# Reading a nanobody interface with ribosome-binding factor A

The target was ribosome-binding factor A from Gammaproteobacteria, with this sequence: MPREYSRSQRMGAQVLRTLSELLWTEVKDPRLESASLTAVELSRDLSVARVYFSLLNPDDEPQPALDALTKASGFLRSKLGRAMKVRHVPELRFAHDDSIAHGSAMSKLIQDAIDQGNNGKD

The starting binder was a nanobody (VHH): QVQLVESGGGLVQAGGSLRLSCAASGSTFGINIMGWYRQAPGKERELVAAIALYPGKAYYADSVKGRFTISRDNAKNTVYLQMNSLKPEDTAVYYCAAWDWISRRDYWGQGTQVTVSS

A model of the two together, with the target as the first chain:
């Protein structure tokens, strides 16, 4: 089966990689020490990017990191626009990604209908 | 679609070192995080170290901080775990894991045994 990625997914990969670098180099906030950006979902008109993060320590509360990212969103959006050299930069909306152990089929259904982010494992 | 192959496990004396490798193959475009978990008999699988492949930021469990180093070679789709100053409590099966943000799936290797004798 050939690998096909939509334009939205390809742009999303560029956004995710660029934001991850900016977060590491430009934002000095201890609440983000264990945070990593894990996924991005672009709206169809590319006006909004929903950016997901997770925490290395699952016992850590996600709200402090979410607050820090949300407060930095305008700064990160400005830097993203300069780094990608685009005029229309999506608004950044951050969300905690707590779906690591969820099954792939359920995640796809949510993405198709609502665009939401185990399983871990066991 | 994604296959992870670990190597480098074995038997080592306490205080020794091992280097684990994990090569990812297949549909790797969406893989943005890789890491190492371990599971000792009768215990839950636990995170050891993880690395965001872009930009290369590493994260460590407290129990291995200062002793283990995770690194990546994106050209080879490979991550490494350098394990120094090994202790008997590091004995476990070590699993490589990868997260694909596009499909929202995690992938796991088959595991490699690390045994640290006293």
């Amino acid at each position: 089966m050939p690998r096909e990625y939509s334009r939205s997914q390809r742009m999303g990969a560029q956004v995710l990689r660029t934001l991850s670098e900016l977060l590491w180099t430009e934002v000095k906030d201890p609440r983000l020490e264990s945070a990593s950006l894990t996924a991005v979902e672009l709206s169809r008109d590319l006006s909004v990017a929903r950016v997901y993060f997770s925490l290395l320590n699952p016992d850590d509360e996600p709200q402090p990191a979410l607050d820090a990212l949300t407060k930095a969103s305008g700064f990160l959006r400005s830097k993203l626009g300069r780094a990608m050299k685009v005029r229309h930069v999506p608004e950044l909306r951050f969300a905690h990604d707590d779906s690591i152990a969820h099954g792939s089929a359920m995640s796809k259904l949510i993405q198709d209908a609502i665009d939401q982010g185990n399983n871990g494992k066991d | 679609q994604v296959q992870l192959v670990e190597s480098g496990g074995g038997l080592v004396q306490a205080g020794g070192s091992l280097r684990l490798s994990c090569a990812a193959s297949g549909s790797t475009f969406g893989i943005n995080i890789m890491g190492w978990y371990r599971q000792a008999p009768g215990k839950e699988r636990e995170l050891v170290a993880a690395i965001a492949l872009y930009p290369g930021k590493a994260y460590y469990a407290d129990s291995v901080k200062g002793r283990f180093t995770i690194s990546r070679d994106n050209a080879k789709n490979t991550v490494y775990l350098q394990m120094n100053s090994l202790k008997p409590e590091d004995t476990a099966v070590y699993y490589c894991a990868a997260w694909d943000w596009i499909s929202r799936r995690d992938y796991w290797g088959q595991g490699t045994q690390v045994t640290v004798s006293s």

The nanobody sat across a helical face of the target, running from Q9 to W24, and a neighboring strand, A35 to V40. Loop residues Y5 and L56 of the target flanked this site. Positions are numbered sequentially along each chain, without an antibody numbering scheme.

All structures and binding effects described here were computed rather than measured. Each mutant was built on, and compared with, the best design so far, called the reference.

## Y to H at position 54

Replacing Y with H at position 54 in CDR2 was predicted to be helpful, and this mutant became the reference. Both rings packed against the target's R17. The smaller ring may have fitted better beside that long side chain, but the unchanged contact offered no clear explanation.

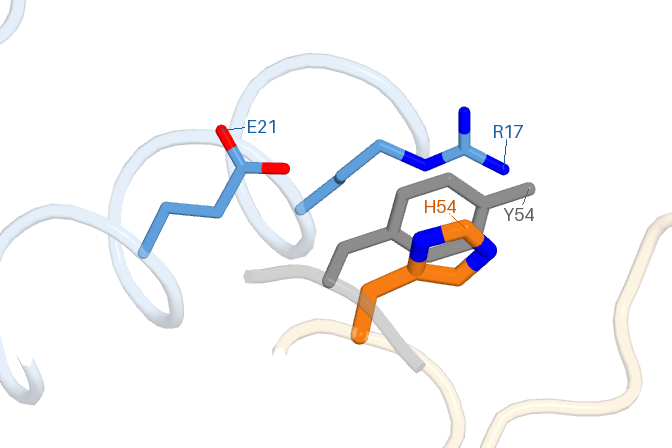
Y to H at position 54 near target R17 and E21, with the old side chain gray, the new one orange and target residues blue. Each close-up shows one of several predicted models, with close polar atoms joined by dashes; some don't hold up in repeat predictions, and the text doesn't count them.

## A to N at position 52

The calculation favored A to N at position 52, also in CDR2, so it was carried forward. Alanine had only grazed the target's S36, whereas the longer, polar asparagine formed a hydrogen bond with it, a plausible source of the gain. Farther away, binder W108 picked up target G103, while binder D106 lost its contacts with target A105 and M106.

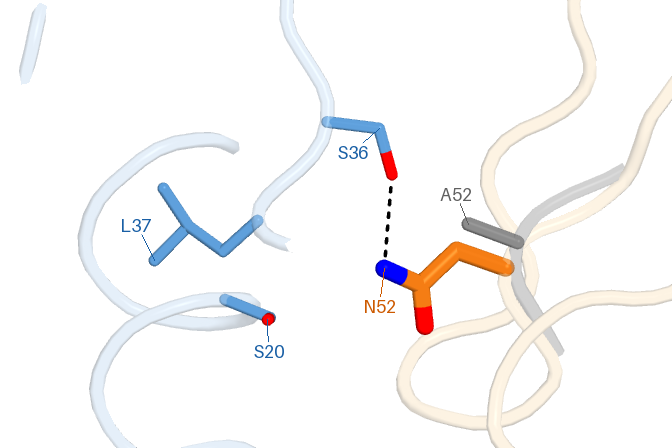
A to N at position 52, with target S20, S36 and L37.

## P to T at position 55

P to T at position 55 was predicted to be very harmful. This CDR2 proline had rested against S20, E21 and W24 on the target helix, and with threonine the binder could not be placed reliably. Proline restricts the backbone, so it may have shaped the loop as well as supplying a compact nonpolar surface.

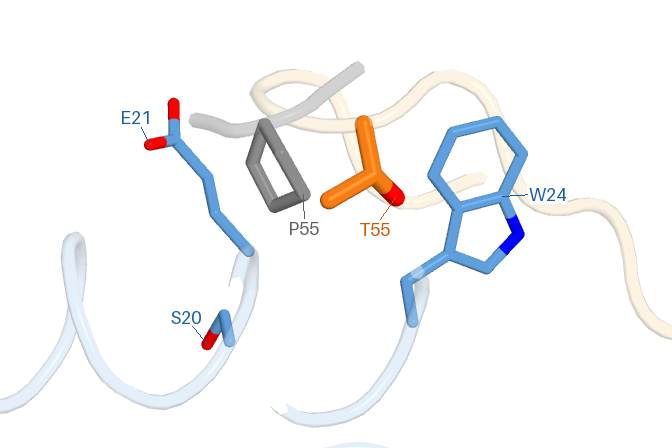
P to T at position 55, with target S20, E21 and W24.

## I to H at position 102

The calculation strongly disfavored I to H at position 102 in CDR3. Isoleucine had packed on target Y5 and Q9. Histidine kept Q9 and added a hydrogen bond to it, but let go of Y5. New contacts from binder N32 to the target's L37 backbone and from binder R104 to target Y52 did not compensate, suggesting that nonpolar packing mattered more here.

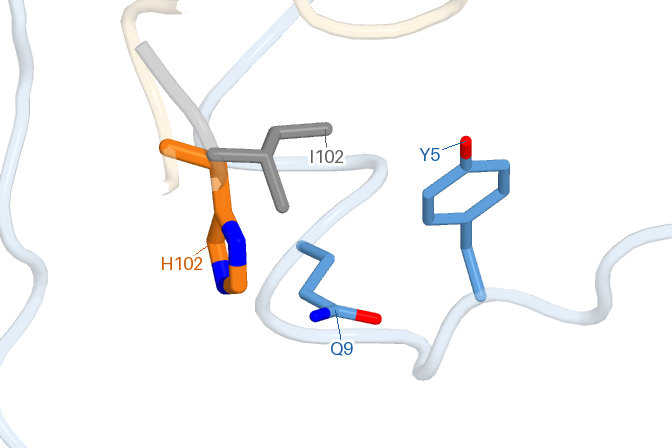
I to H at position 102, with target Y5 and Q9.

## P to E at position 55

A large penalty was predicted for P to E at position 55. Glutamate still touched target S20 and W24 and formed a hydrogen bond with S36, while binder H54 gained target L16. The contact with target E21 disappeared, perhaps through charge repulsion. Since uncharged threonine had also fared badly, the loss of proline's rigid ring was the likelier common cause.

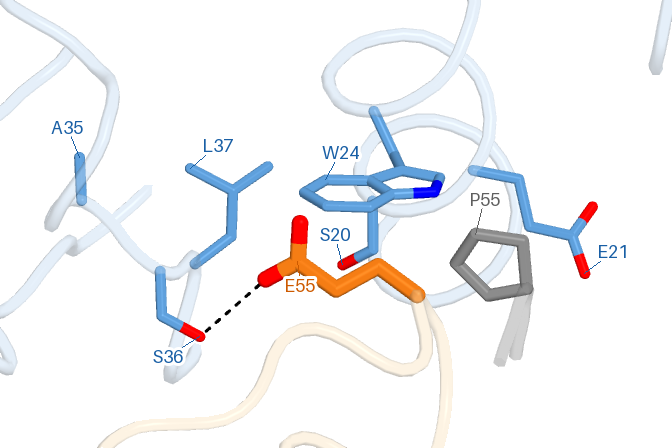
P to E at position 55, with target S20, E21, W24 and S36.

## Y to I at position 59

Y to I at position 59 in CDR2 was disfavored by the calculation. Tyrosine had lain along target S34, A35, S36 and L56, with a hydrogen bond to the A35 backbone. Isoleucine, shorter and lacking a hydroxyl, kept only L56, which probably weakened the hold on the strand.

The binder also shifted. Its I33 left target T38 and its Y37 left target I100 and G103, while its Y37 and W108 met target L109.

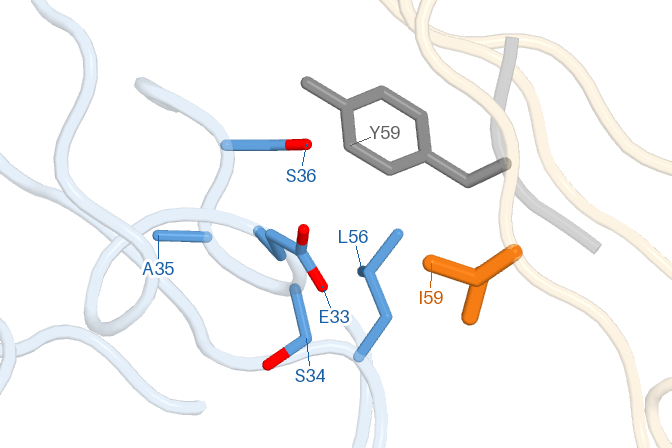
Y to I at position 59, with target S34, A35, S36 and L56.

## S to N at position 27

Changing S to N at position 27 in CDR1 was predicted to be harmless but no real help, and the reference stayed. Serine had brushed target Y5, and asparagine both packed against it and formed a hydrogen bond. At the rim of an interface, such a bond may merely replace one made with water.

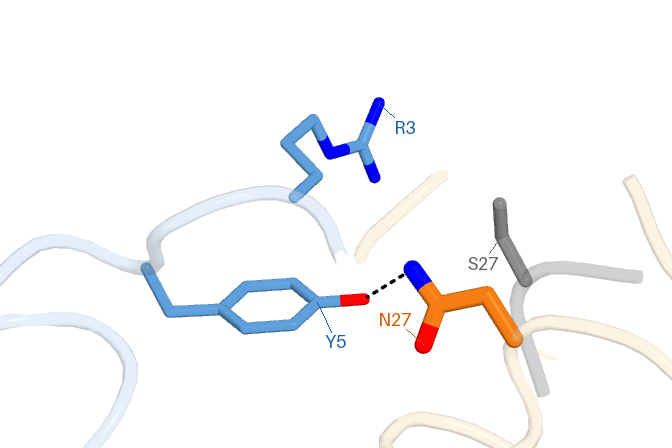
S to N at position 27, with target R3 and Y5.

## F to I at position 29 and A to W at position 50

Together, F to I at position 29 and A to W at position 50 were predicted to be harmful. In CDR1, isoleucine kept phenylalanine's contact with target Y5 but lost A13. In CDR2, alanine had scarcely reached target L56, whereas tryptophan packed on L56 and M106.

The binder moved, its N32 losing the hydrogen bond to the target's T38 backbone and its Y37 losing target I100 and G103. The bulky tryptophan may have pushed it aside, though neither replacement was tested alone.

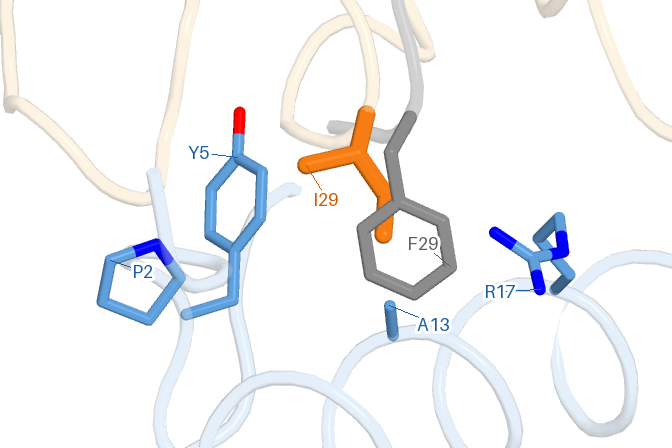
F to I at position 29, with target P2, Y5, A13 and R17.

## G to Q at position 56

G to Q at position 56 was heavily disfavored by the calculation. This CDR2 glycine had lightly touched target W24, and glutamine found no lasting partner, although binder N32 gained a hydrogen bond to the target's L37 backbone. These small changes did not explain the penalty. The turn beside P55 may have needed backbone angles that glycine adopts most easily.

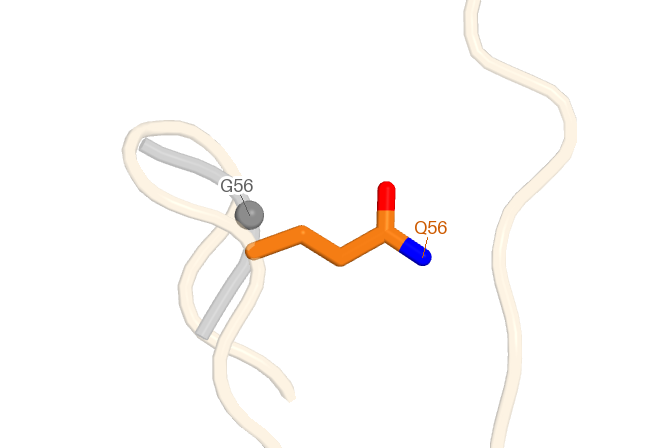
G to Q at position 56, with no target residue close enough to be drawn.

## I to A at position 33

Trimming I to A at position 33 in CDR1 was predicted to do severe harm. Isoleucine had packed against target T38 and I100, and the alanine mutant yielded no trustworthy binding arrangement. The branched side chain probably filled space against the strand that a methyl group could not.

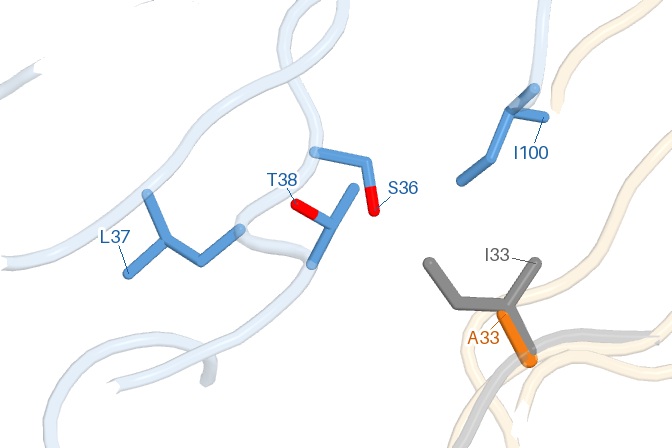
I to A at position 33, laid onto the earlier design's pose, with target S36, L37, T38 and I100.

## R to W at position 104 and D to M at position 106

The calculation favored R to W at position 104 combined with D to M at position 106, and this CDR3 pair entered the reference. Arginine's salt bridge with target E41 gave way to tryptophan packing on target A39, Y52 and A105. Aspartate's hydrogen bond to target S104 was lost, and methionine made no persistent contact. Binder F29 also gained target R10.

Covering a largely nonpolar patch with a broad ring may have outweighed the lost polar bonds, but the credit belonged to the pair.

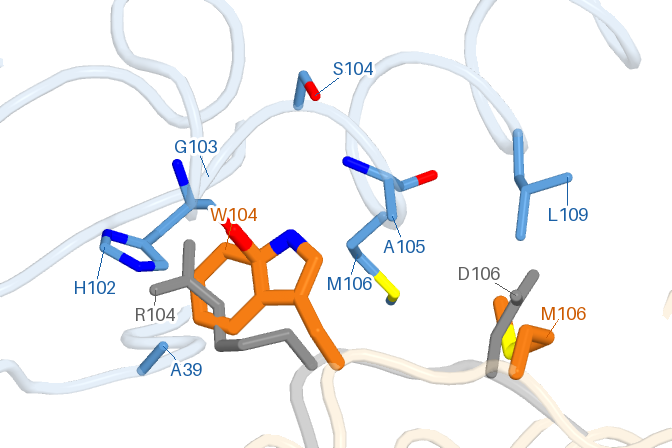
R to W at position 104 and D to M at position 106, with target residues including A39, S104, A105 and M106.

## W to L at position 99

W to L at position 99 in CDR3 was predicted to be very harmful. Tryptophan had formed a hydrogen bond with the target's T38 backbone, whereas leucine only packed against that residue. Leucine has no counterpart to the ring NH, so it may have left a backbone group covered but without a partner.

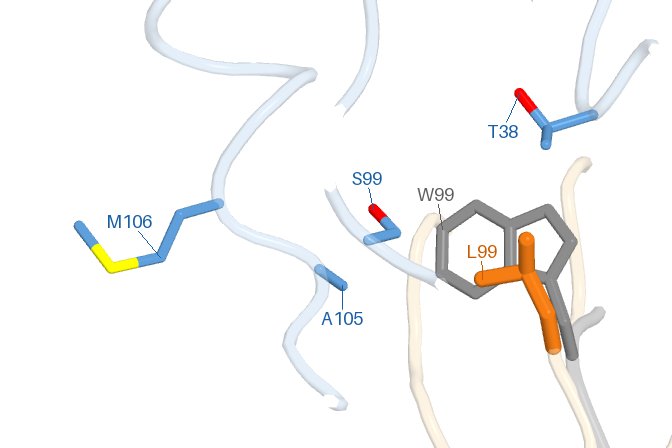
W to L at position 99, with target T38, S99, A105 and M106.

## F to N at position 29

The calculation was essentially indifferent to F to N at position 29, which was not kept. Phenylalanine had touched target Y5, R10 and A13, while asparagine touched only Y5. The ring's wider reach apparently contributed little, hinting that position 50 had been the larger problem in the earlier pair.

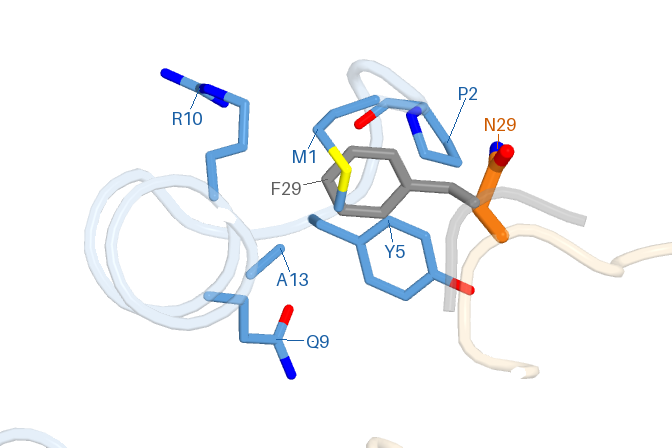
F to N at position 29, with target Y5, Q9, R10 and A13.

## W to I at position 101

W to I at position 101 in CDR3 was strongly disfavored by the calculation. Tryptophan had bridged the target's helix, at G12, A13 and L16, and its strand, at A39 and V40. Isoleucine kept A13 and L16 and met T38, but lost the rest, probably being too small to fill the groove.

Binder N32 traded its hydrogen bond to the target's T38 backbone for one to R17. The binder's F29 backbone also bonded to R17, and its I102 reached target A13, without making up the loss.

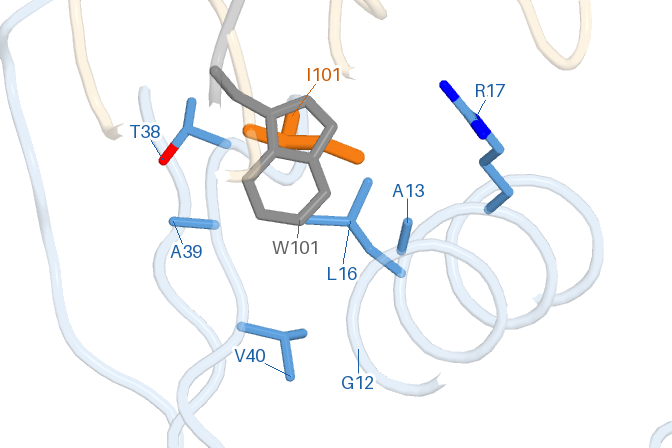
W to I at position 101, with target G12, A13, L16, T38, A39 and V40.

## I to E at position 33 and W to Y at position 101

Considerable harm was predicted for I to E at position 33 together with W to Y at position 101. Glutamate exchanged isoleucine's packing on target T38 for a hydrogen bond to S36. Tyrosine kept target A13, L16 and A39 and bonded to the A13 backbone, but missed G12 and V40. Both replacements gave up nonpolar coverage for polar bonds, and either could have been responsible.

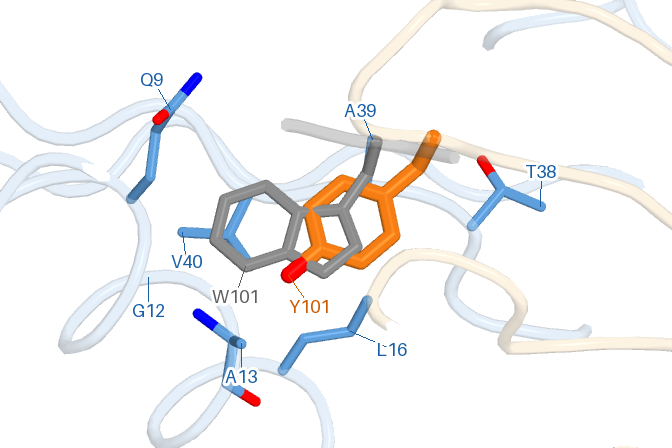
W to Y at position 101, with target G12, A13, L16, A39 and V40.

## G to R at position 26 and W to Y at position 104

The calculation disfavored G to R at position 26 paired with W to Y at position 104. Neither residue at position 26 in CDR1 engaged the target consistently. At 104, tyrosine failed to maintain tryptophan's packing on target A39, Y52 and A105. That loss was the visible explanation, though removing glycine could also have affected CDR1.

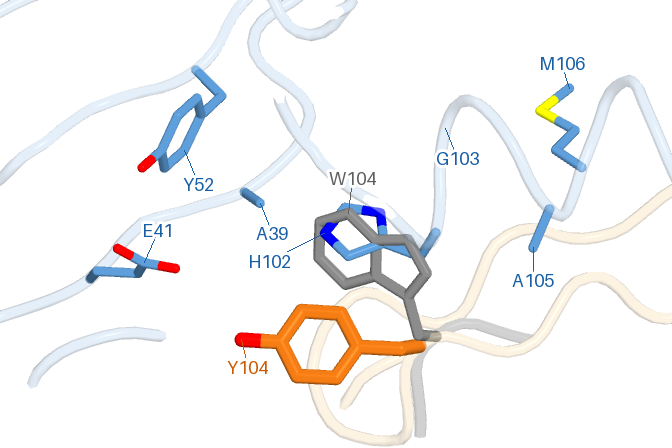
W to Y at position 104, with target A39, E41, Y52 and A105.

## The final design

The best design carried Y to H at position 54, A to N at position 52, R to W at position 104 and D to M at position 106. The calculation favored it over the start by a wide margin and modelled its interface with confidence.

Its sequence was: QVQLVESGGGLVQAGGSLRLSCAASGSTFGINIMGWYRQAPGKERELVAAINLHPGKAYYADSVKGRFTISRDNAKNTVYLQMNSLKPEDTAVYYCAAWDWISWRMYWGQGTQVTVSS

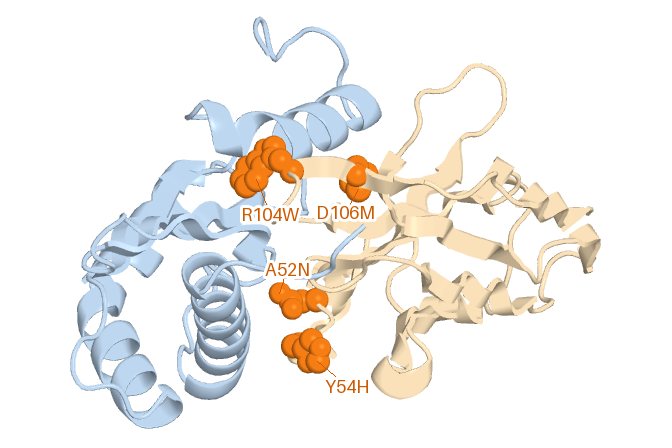
The final complex, with the target pale blue, the binder pale orange and side chains that differ from the start as orange spheres.

## What this target wants from a binder

The predictions favored large, well-fitted side chains in the binder's CDR3: W101 between the target's helix and strand, W99 bonded to the T38 backbone, and nonpolar I102 against Y5. Binder W104 over target A39, Y52 and A105 also looked useful, though it was only tested alongside other replacements.

Along the target strand, the favored binder residues were a bulky, nonpolar I33 and a Y59 able both to pack and to bond to the backbone. In CDR2, the calculation preferred the P55–G56 turn intact, histidine over tyrosine at 54, and asparagine over alanine at 52, although that asparagine's hydrogen bond was not among the final model's main contacts. Binder positions 27 and 29 both tolerated asparagine.

The predictions argued against shrinking the central side chains, altering the CDR2 turn and, less certainly, adding bulk at position 50. Above all, they disfavored giving up snug packing for a new hydrogen bond.